A phenylalanine on a β-strand lies among the other hydrophobic side chains of this site on the IrrE N-terminal-like domain-containing protein, bordered by a charged loop and helices.

Target sequence: MHKYLNSFMILMFPEIKFKDCDHRIAKKLKNDLLSLKEPILDYSPLDFNKGKLDRIRVRVFKFPRKETCNEFFIIIGNKKYVCINSSLLKNRYYSGLQHALHGIAHHFSHFRNEISDEVFCEFVSYSVLKEMLENKGKKFQRRIIRSVMRSSPKEYNIYYRIARKLDEKEEDALLKLNFQAKNRKISKVKEKKIFSRLLKTKIHQYDYVIKEMPELENGFRKV

The binder is a 122-residue nanobody, starting from: QVQLVESGGGLVQPGGSLRLSCAASGFSILFGLLTWVRQAPGKGPEWIADIDPFGRINRDDSTKGRFTISRDNAKNTLYLQMTSLKPEDTALYYCTAKVFVGHHSKFTRDYRGPGTQVTVSS

All structures and outcomes here are computed by a structure prediction model, not measured, and real binding may differ. Numbering runs sequentially along each chain rather than by an antibody scheme. Initially, the binder's CDR1 and CDR2 loops cover the target's strands and adjoining loop, while CDR3 reaches toward the helices. Every substitution is in the binder, and each mutant is compared with its parent, the best design so far.

## S28→K and F31→V

In CDR1, S28 hydrogen-bonds to target E67, and F31 rests against target C69 and F72. On this pair of substitutions, predicted binding suffers badly. No reliable pose emerges, so the cause is uncertain, but valine may be too short to replace the ring.

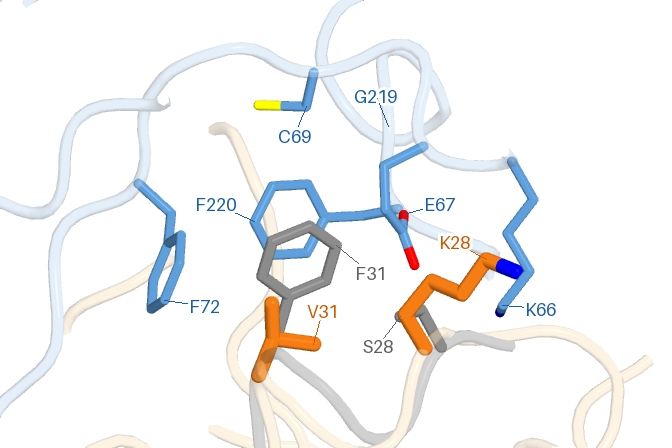
S28→K and F31→V laid onto the parent's pose near target E67, C69 and F72, with old side chains gray, new ones orange and target residues blue. Here and below, any dashes link polar atoms that lie close in one sampled model; the description keeps to bonds found in a majority of the models.

## F31→M and G102→L

Methionine replaces the ring that meets target C69 and F72, and leucine replaces G102, a CDR3 residue without a stable contact. With both in place, predicted binding falls, and the binder's placement is uncertain. A flexible chain may imitate a flat ring poorly, or CDR3 may need glycine's freedom.

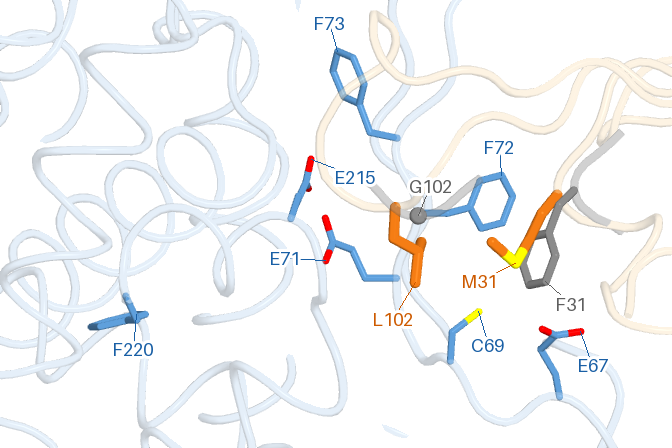
F31→M and G102→L near target C69, E71, F72 and F73.

## F31→S and S105→V

F31, on target C69 and F72, becomes small and polar, while CDR3's S105, which grazes target F73, becomes hydrophobic. The outcome is a large loss of predicted binding, with no dependable pose. Serine plausibly leaves the hydrophobic patch uncovered, although the valine may contribute.

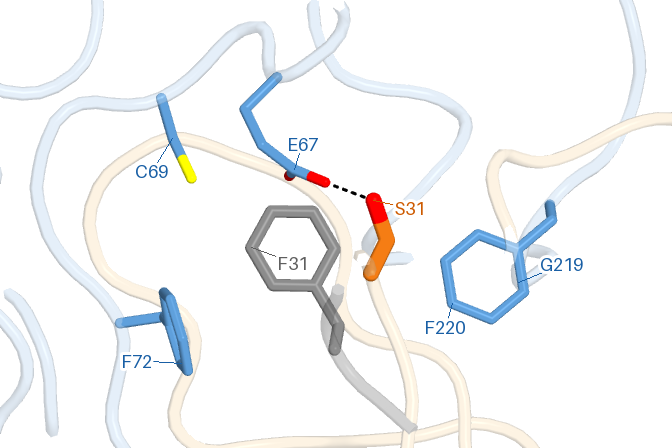
F31→S near target E67, C69 and F72.

## H103→Y and R109→I

In CDR3, H103 lies against target Y156, and R109 has no lasting partner on the target. This form is predicted to perform worse than the parent and cannot be placed with confidence. Tyrosine might crowd Y156, or losing arginine might alter the loop's shape.

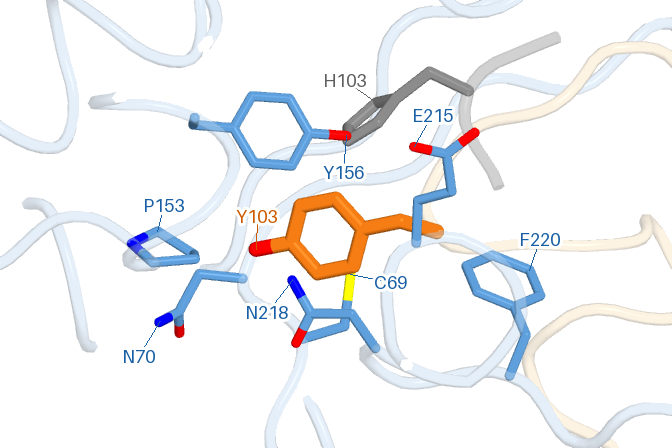
H103→Y laid onto the parent's pose near target N70, P153 and Y156.

## F27→W and Y111→D

Neither F27 in CDR1 nor Y111 in CDR3 touches the target consistently. Predicted binding is essentially unaffected by replacing them, and the parent is kept. The new residues also lack steady contacts. The pose shifts, with binder H103 gaining a hydrogen bond to target D117 and framework N76 losing its packing against target K66, changes that may offset each other.

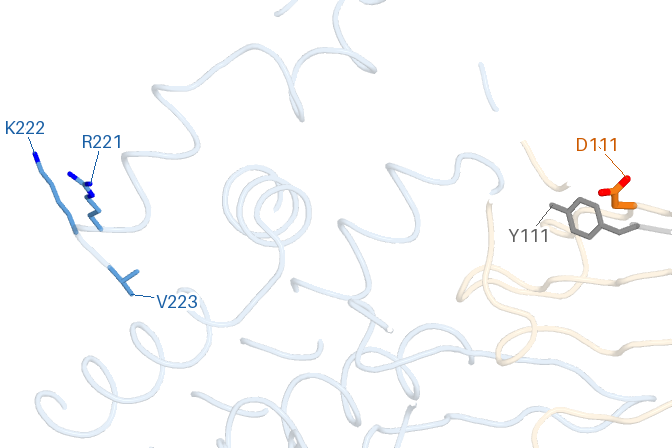
Y111→D with target R221, K222 and V223.

## P53→R and R109→V

P53 in CDR2 sits on target F72 and I74, whereas binder R109 makes no regular contact. With arginine and valine in their places, predicted binding falls sharply. No pose is well supported, but a long, charged side chain probably suits this hydrophobic surface less than a compact proline does.

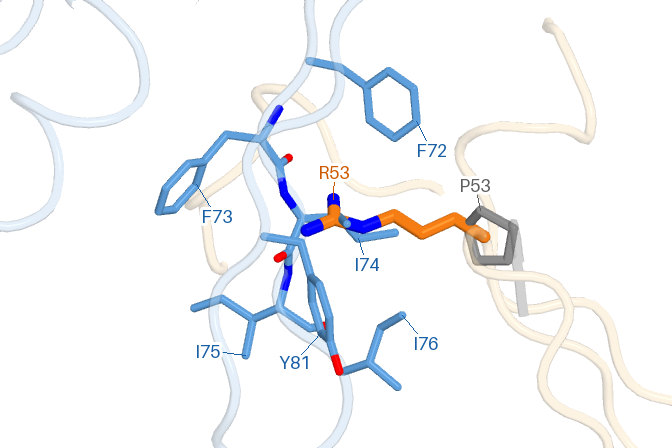
P53→R laid onto the parent's pose near target F72, I74 and I76.

## P53→L and F54→L

Beside P53, which contacts target F72 and I74, binder F54 spans target R59, F61, I76, Y81 and C83. The outcome of making both leucine is a large loss of modelled binding, and the pose is unresolved. Hydrophobicity alone seems insufficient: CDR2 may need proline's rigidity, phenylalanine's broad face, or both.

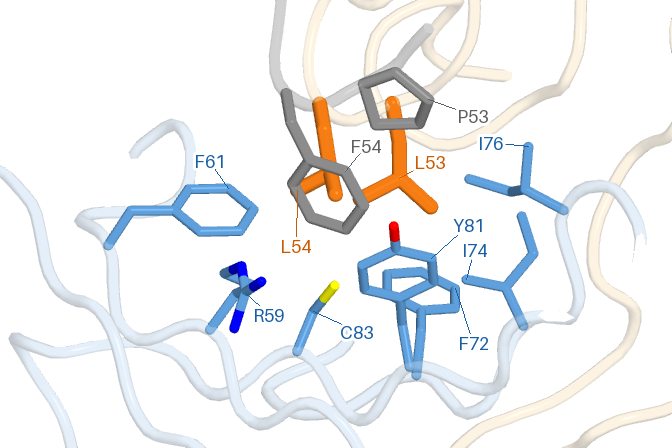
P53→L and F54→L near target R59, F61, F72, I74 and Y81.

## L30→D and Y111→F

L30 in CDR1 nestles among target F61, F63, E67 and F72, while binder Y111 has no steady contact. The mutant is expected to bind worse than the parent and yields no trustworthy pose. Aspartate is the likelier cause, since it would bury a negative charge among aromatic rings and beside a glutamate.

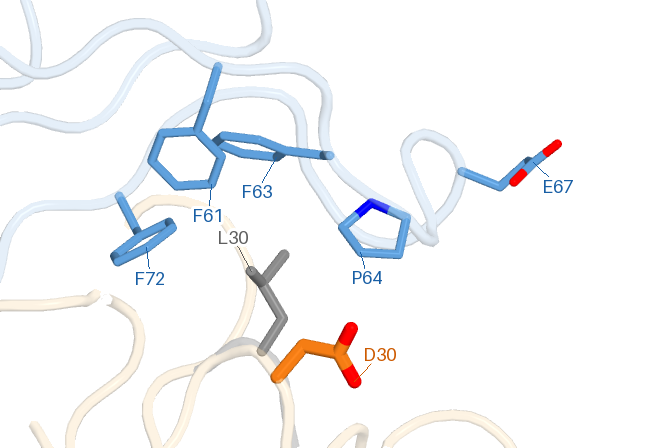
L30→D near target F61, F63, E67 and F72.

## F100→A and V101→A

Two CDR3 side chains shrink: F100, which leans on target I74, and V101, which has no stable partner. Predicted binding improves, and this mutant becomes the parent.

A100 only brushes target F73, and A101 target E114. Elsewhere, binder F31 gains packing against target F63, binder H104 meets target H99, and binder S105 forms a backbone hydrogen bond with target E118, while framework N76 stops packing against target K66. The benefit therefore looks indirect, as though less bulk lets CDR3 settle against the helices.

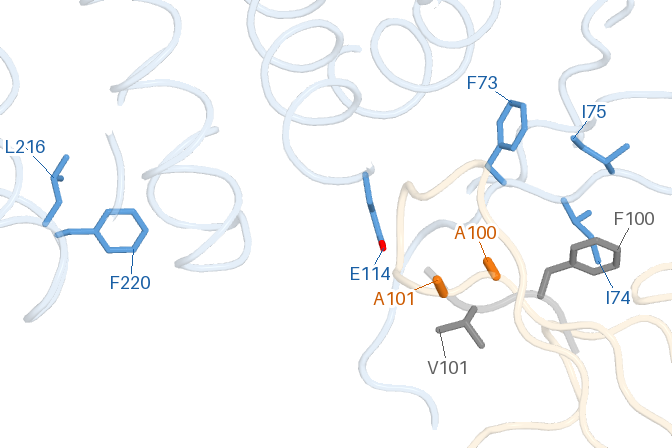
F100→A and V101→A near target F73, I74 and E114.

## S28→V and L30→Y

In the new parent, S28 hydrogen-bonds to target E67, and L30 contacts target F61, F63, P64 and E67. With valine and tyrosine in place, predicted binding stays level, and neither is carried forward. V28 now packs against E67, and Y30 against F61 and P64. The serine's hydrogen bond appears dispensable, and position 30 seems to accept another large, mostly nonpolar residue.

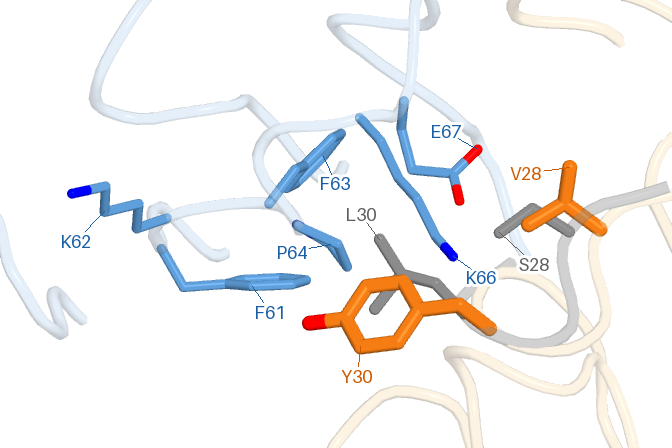
S28→V and L30→Y near target F61, F63, P64 and E67.

## S28→Y and F54→W

Larger aromatics replace S28, the partner of target E67, and F54, which covers target R59, F61, I76, Y81 and C83. The outcome is a loss of predicted binding.

Y28 scarcely reaches E67, and W54 loses F61. Binder L33 and K106 gain contacts, but binder D52 leaves target I76, and hydrogen bonds from binder N73 and H104 to target K66 and H102, respectively, disappear. Extra bulk at either position may disturb the surrounding fit.

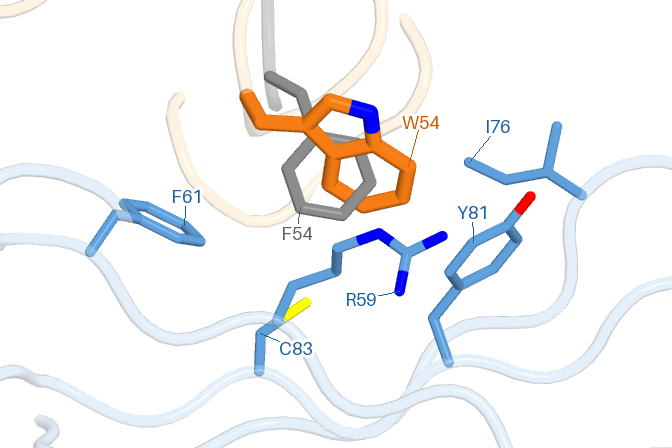
F54→W near target R59, F61, I76, Y81 and C83.

## R56→D and H104→S

R56 in CDR2 hydrogen-bonds to target Y81. H104 in CDR3 hydrogen-bonds to target E71 and H102, packs against them and target H99 and Y156, and makes a backbone hydrogen bond with target H106. This form is predicted to perform far better than the parent and replaces it.

D56 forms a salt bridge with target K17, while S104 touches its surroundings only lightly. The pose shifts, bringing binder F54 onto target K17 and F18 and binder L33 onto target I76. Binder F31, D52 and P53 lose contact with target F63, I76 and I74, respectively. The charge pairing may drive the gain, or the small serine may free the binder to reseat; their shares cannot be separated.

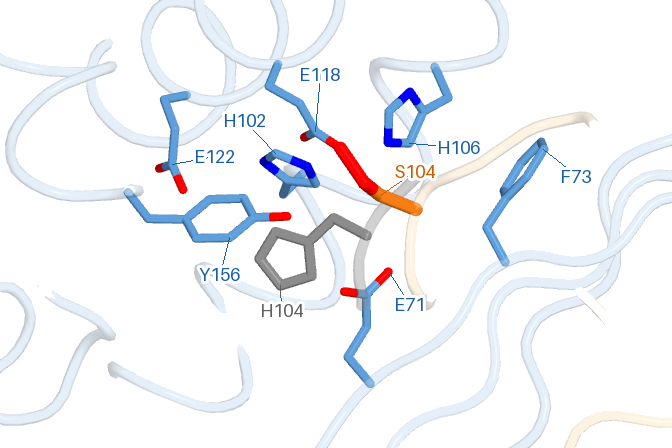
H104→S near target E71, H102, H106, E118 and Y156.

## F31→I and S104→N

Binder F31 now lies against target E67, C69 and F72, and S104 skims target F73 and the helices. When both are changed, predicted binding suffers heavily.

I31 keeps only F72, and framework N73 loses target P64. N104 packs against target E71, H102 and Y156 and restores the backbone hydrogen bond with target H106. These contacts resemble the earlier histidine's, and may either be unhelpful or be outweighed by the missing ring.

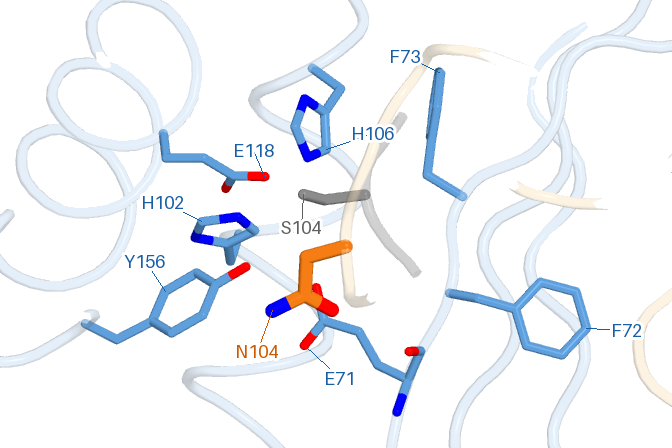
S104→N near target E71, H102, H106 and Y156.

## L30→I and F31→V

Two β-branched residues replace L30, on target F61, F63, P64, E67 and F72, and F31, on target E67, C69 and F72. With them in place, computed binding falls steeply. I30 loses F61 and F72, V31 retains only F72, and framework N73 and A74 lose their contacts with target P64 and K66. Side chains that branch near the backbone probably lack the reach to fill this patch.

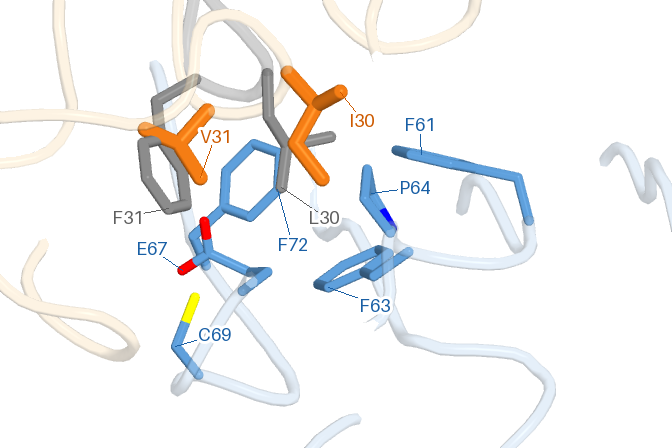
L30→I and F31→V near target F61, F63, E67, C69 and F72.

## F31→Y and S105→R

F31, against target E67, C69 and F72, gains a hydroxyl, and S105, in faint contact with target F73, becomes arginine. The outcome is no real change in predicted binding, so the parent stays. Y31 preserves the packing and adds a hydrogen bond to E67, while R105 rests on F73. Keeping the ring seems to matter more than adding these contacts.

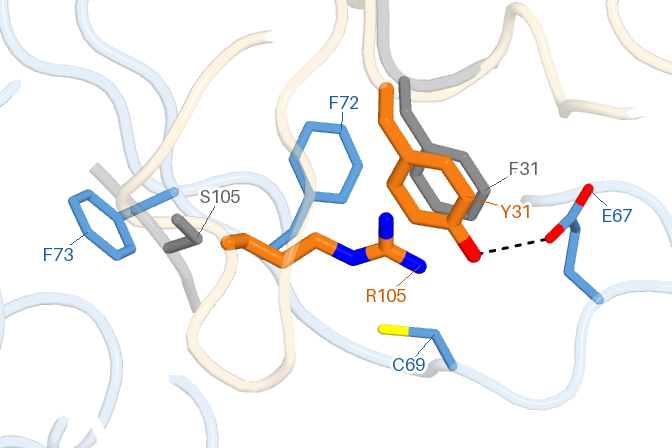
F31→Y and S105→R near target E67, C69, F72 and F73.

## The best design and what the target favors

The best design carries F100→A, V101→A, R56→D and H104→S. It is predicted to bind far better than the starting nanobody, with moderate confidence in the modelled interface.

Final sequence: QVQLVESGGGLVQPGGSLRLSCAASGFSILFGLLTWVRQAPGKGPEWIADIDPFGDINRDDSTKGRFTISRDNAKNTLYLQMTSLKPEDTALYYCTAKVAAGHSSKFTRDYRGPGTQVTVSS

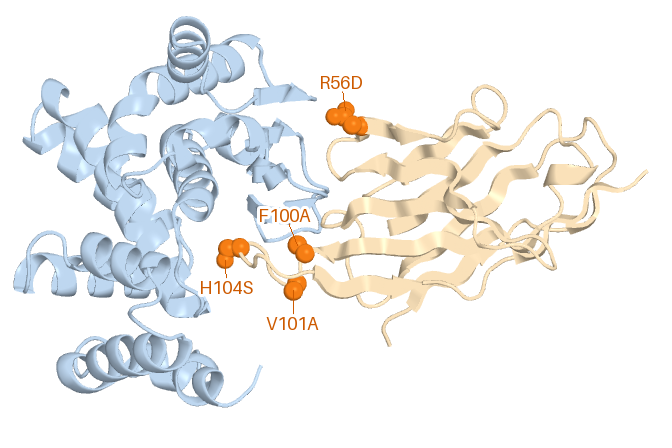
The final complex, with the target pale blue, the binder pale orange and side chains that differ from the start as orange spheres.

The predictions favor a binder that covers target F61, F63 and F72 with well-fitting hydrophobic residues: leucine or tyrosine at position 30, phenylalanine or tyrosine at 31, and proline at 53. Binder F54 extends this surface across target K17, F18, K19, R59 and F61, with a backbone hydrogen bond to K19, and an aspartate at 56 pairs with K17. Binder S28, N73 and A74 hold the target's P64–E67 loop, and binder L33 covers target I76. In CDR3, small residues are favored at 100, 101 and 104, while H103 and K106 meet target Y156 and F73.

Because all substitutions come in pairs, preferences at single positions remain inferences. Within that limit, the predictions argue against a nonaromatic residue at 31, charge at 30 or 53, replacing F54 with leucine or tryptophan, and long or bulky side chains at 28.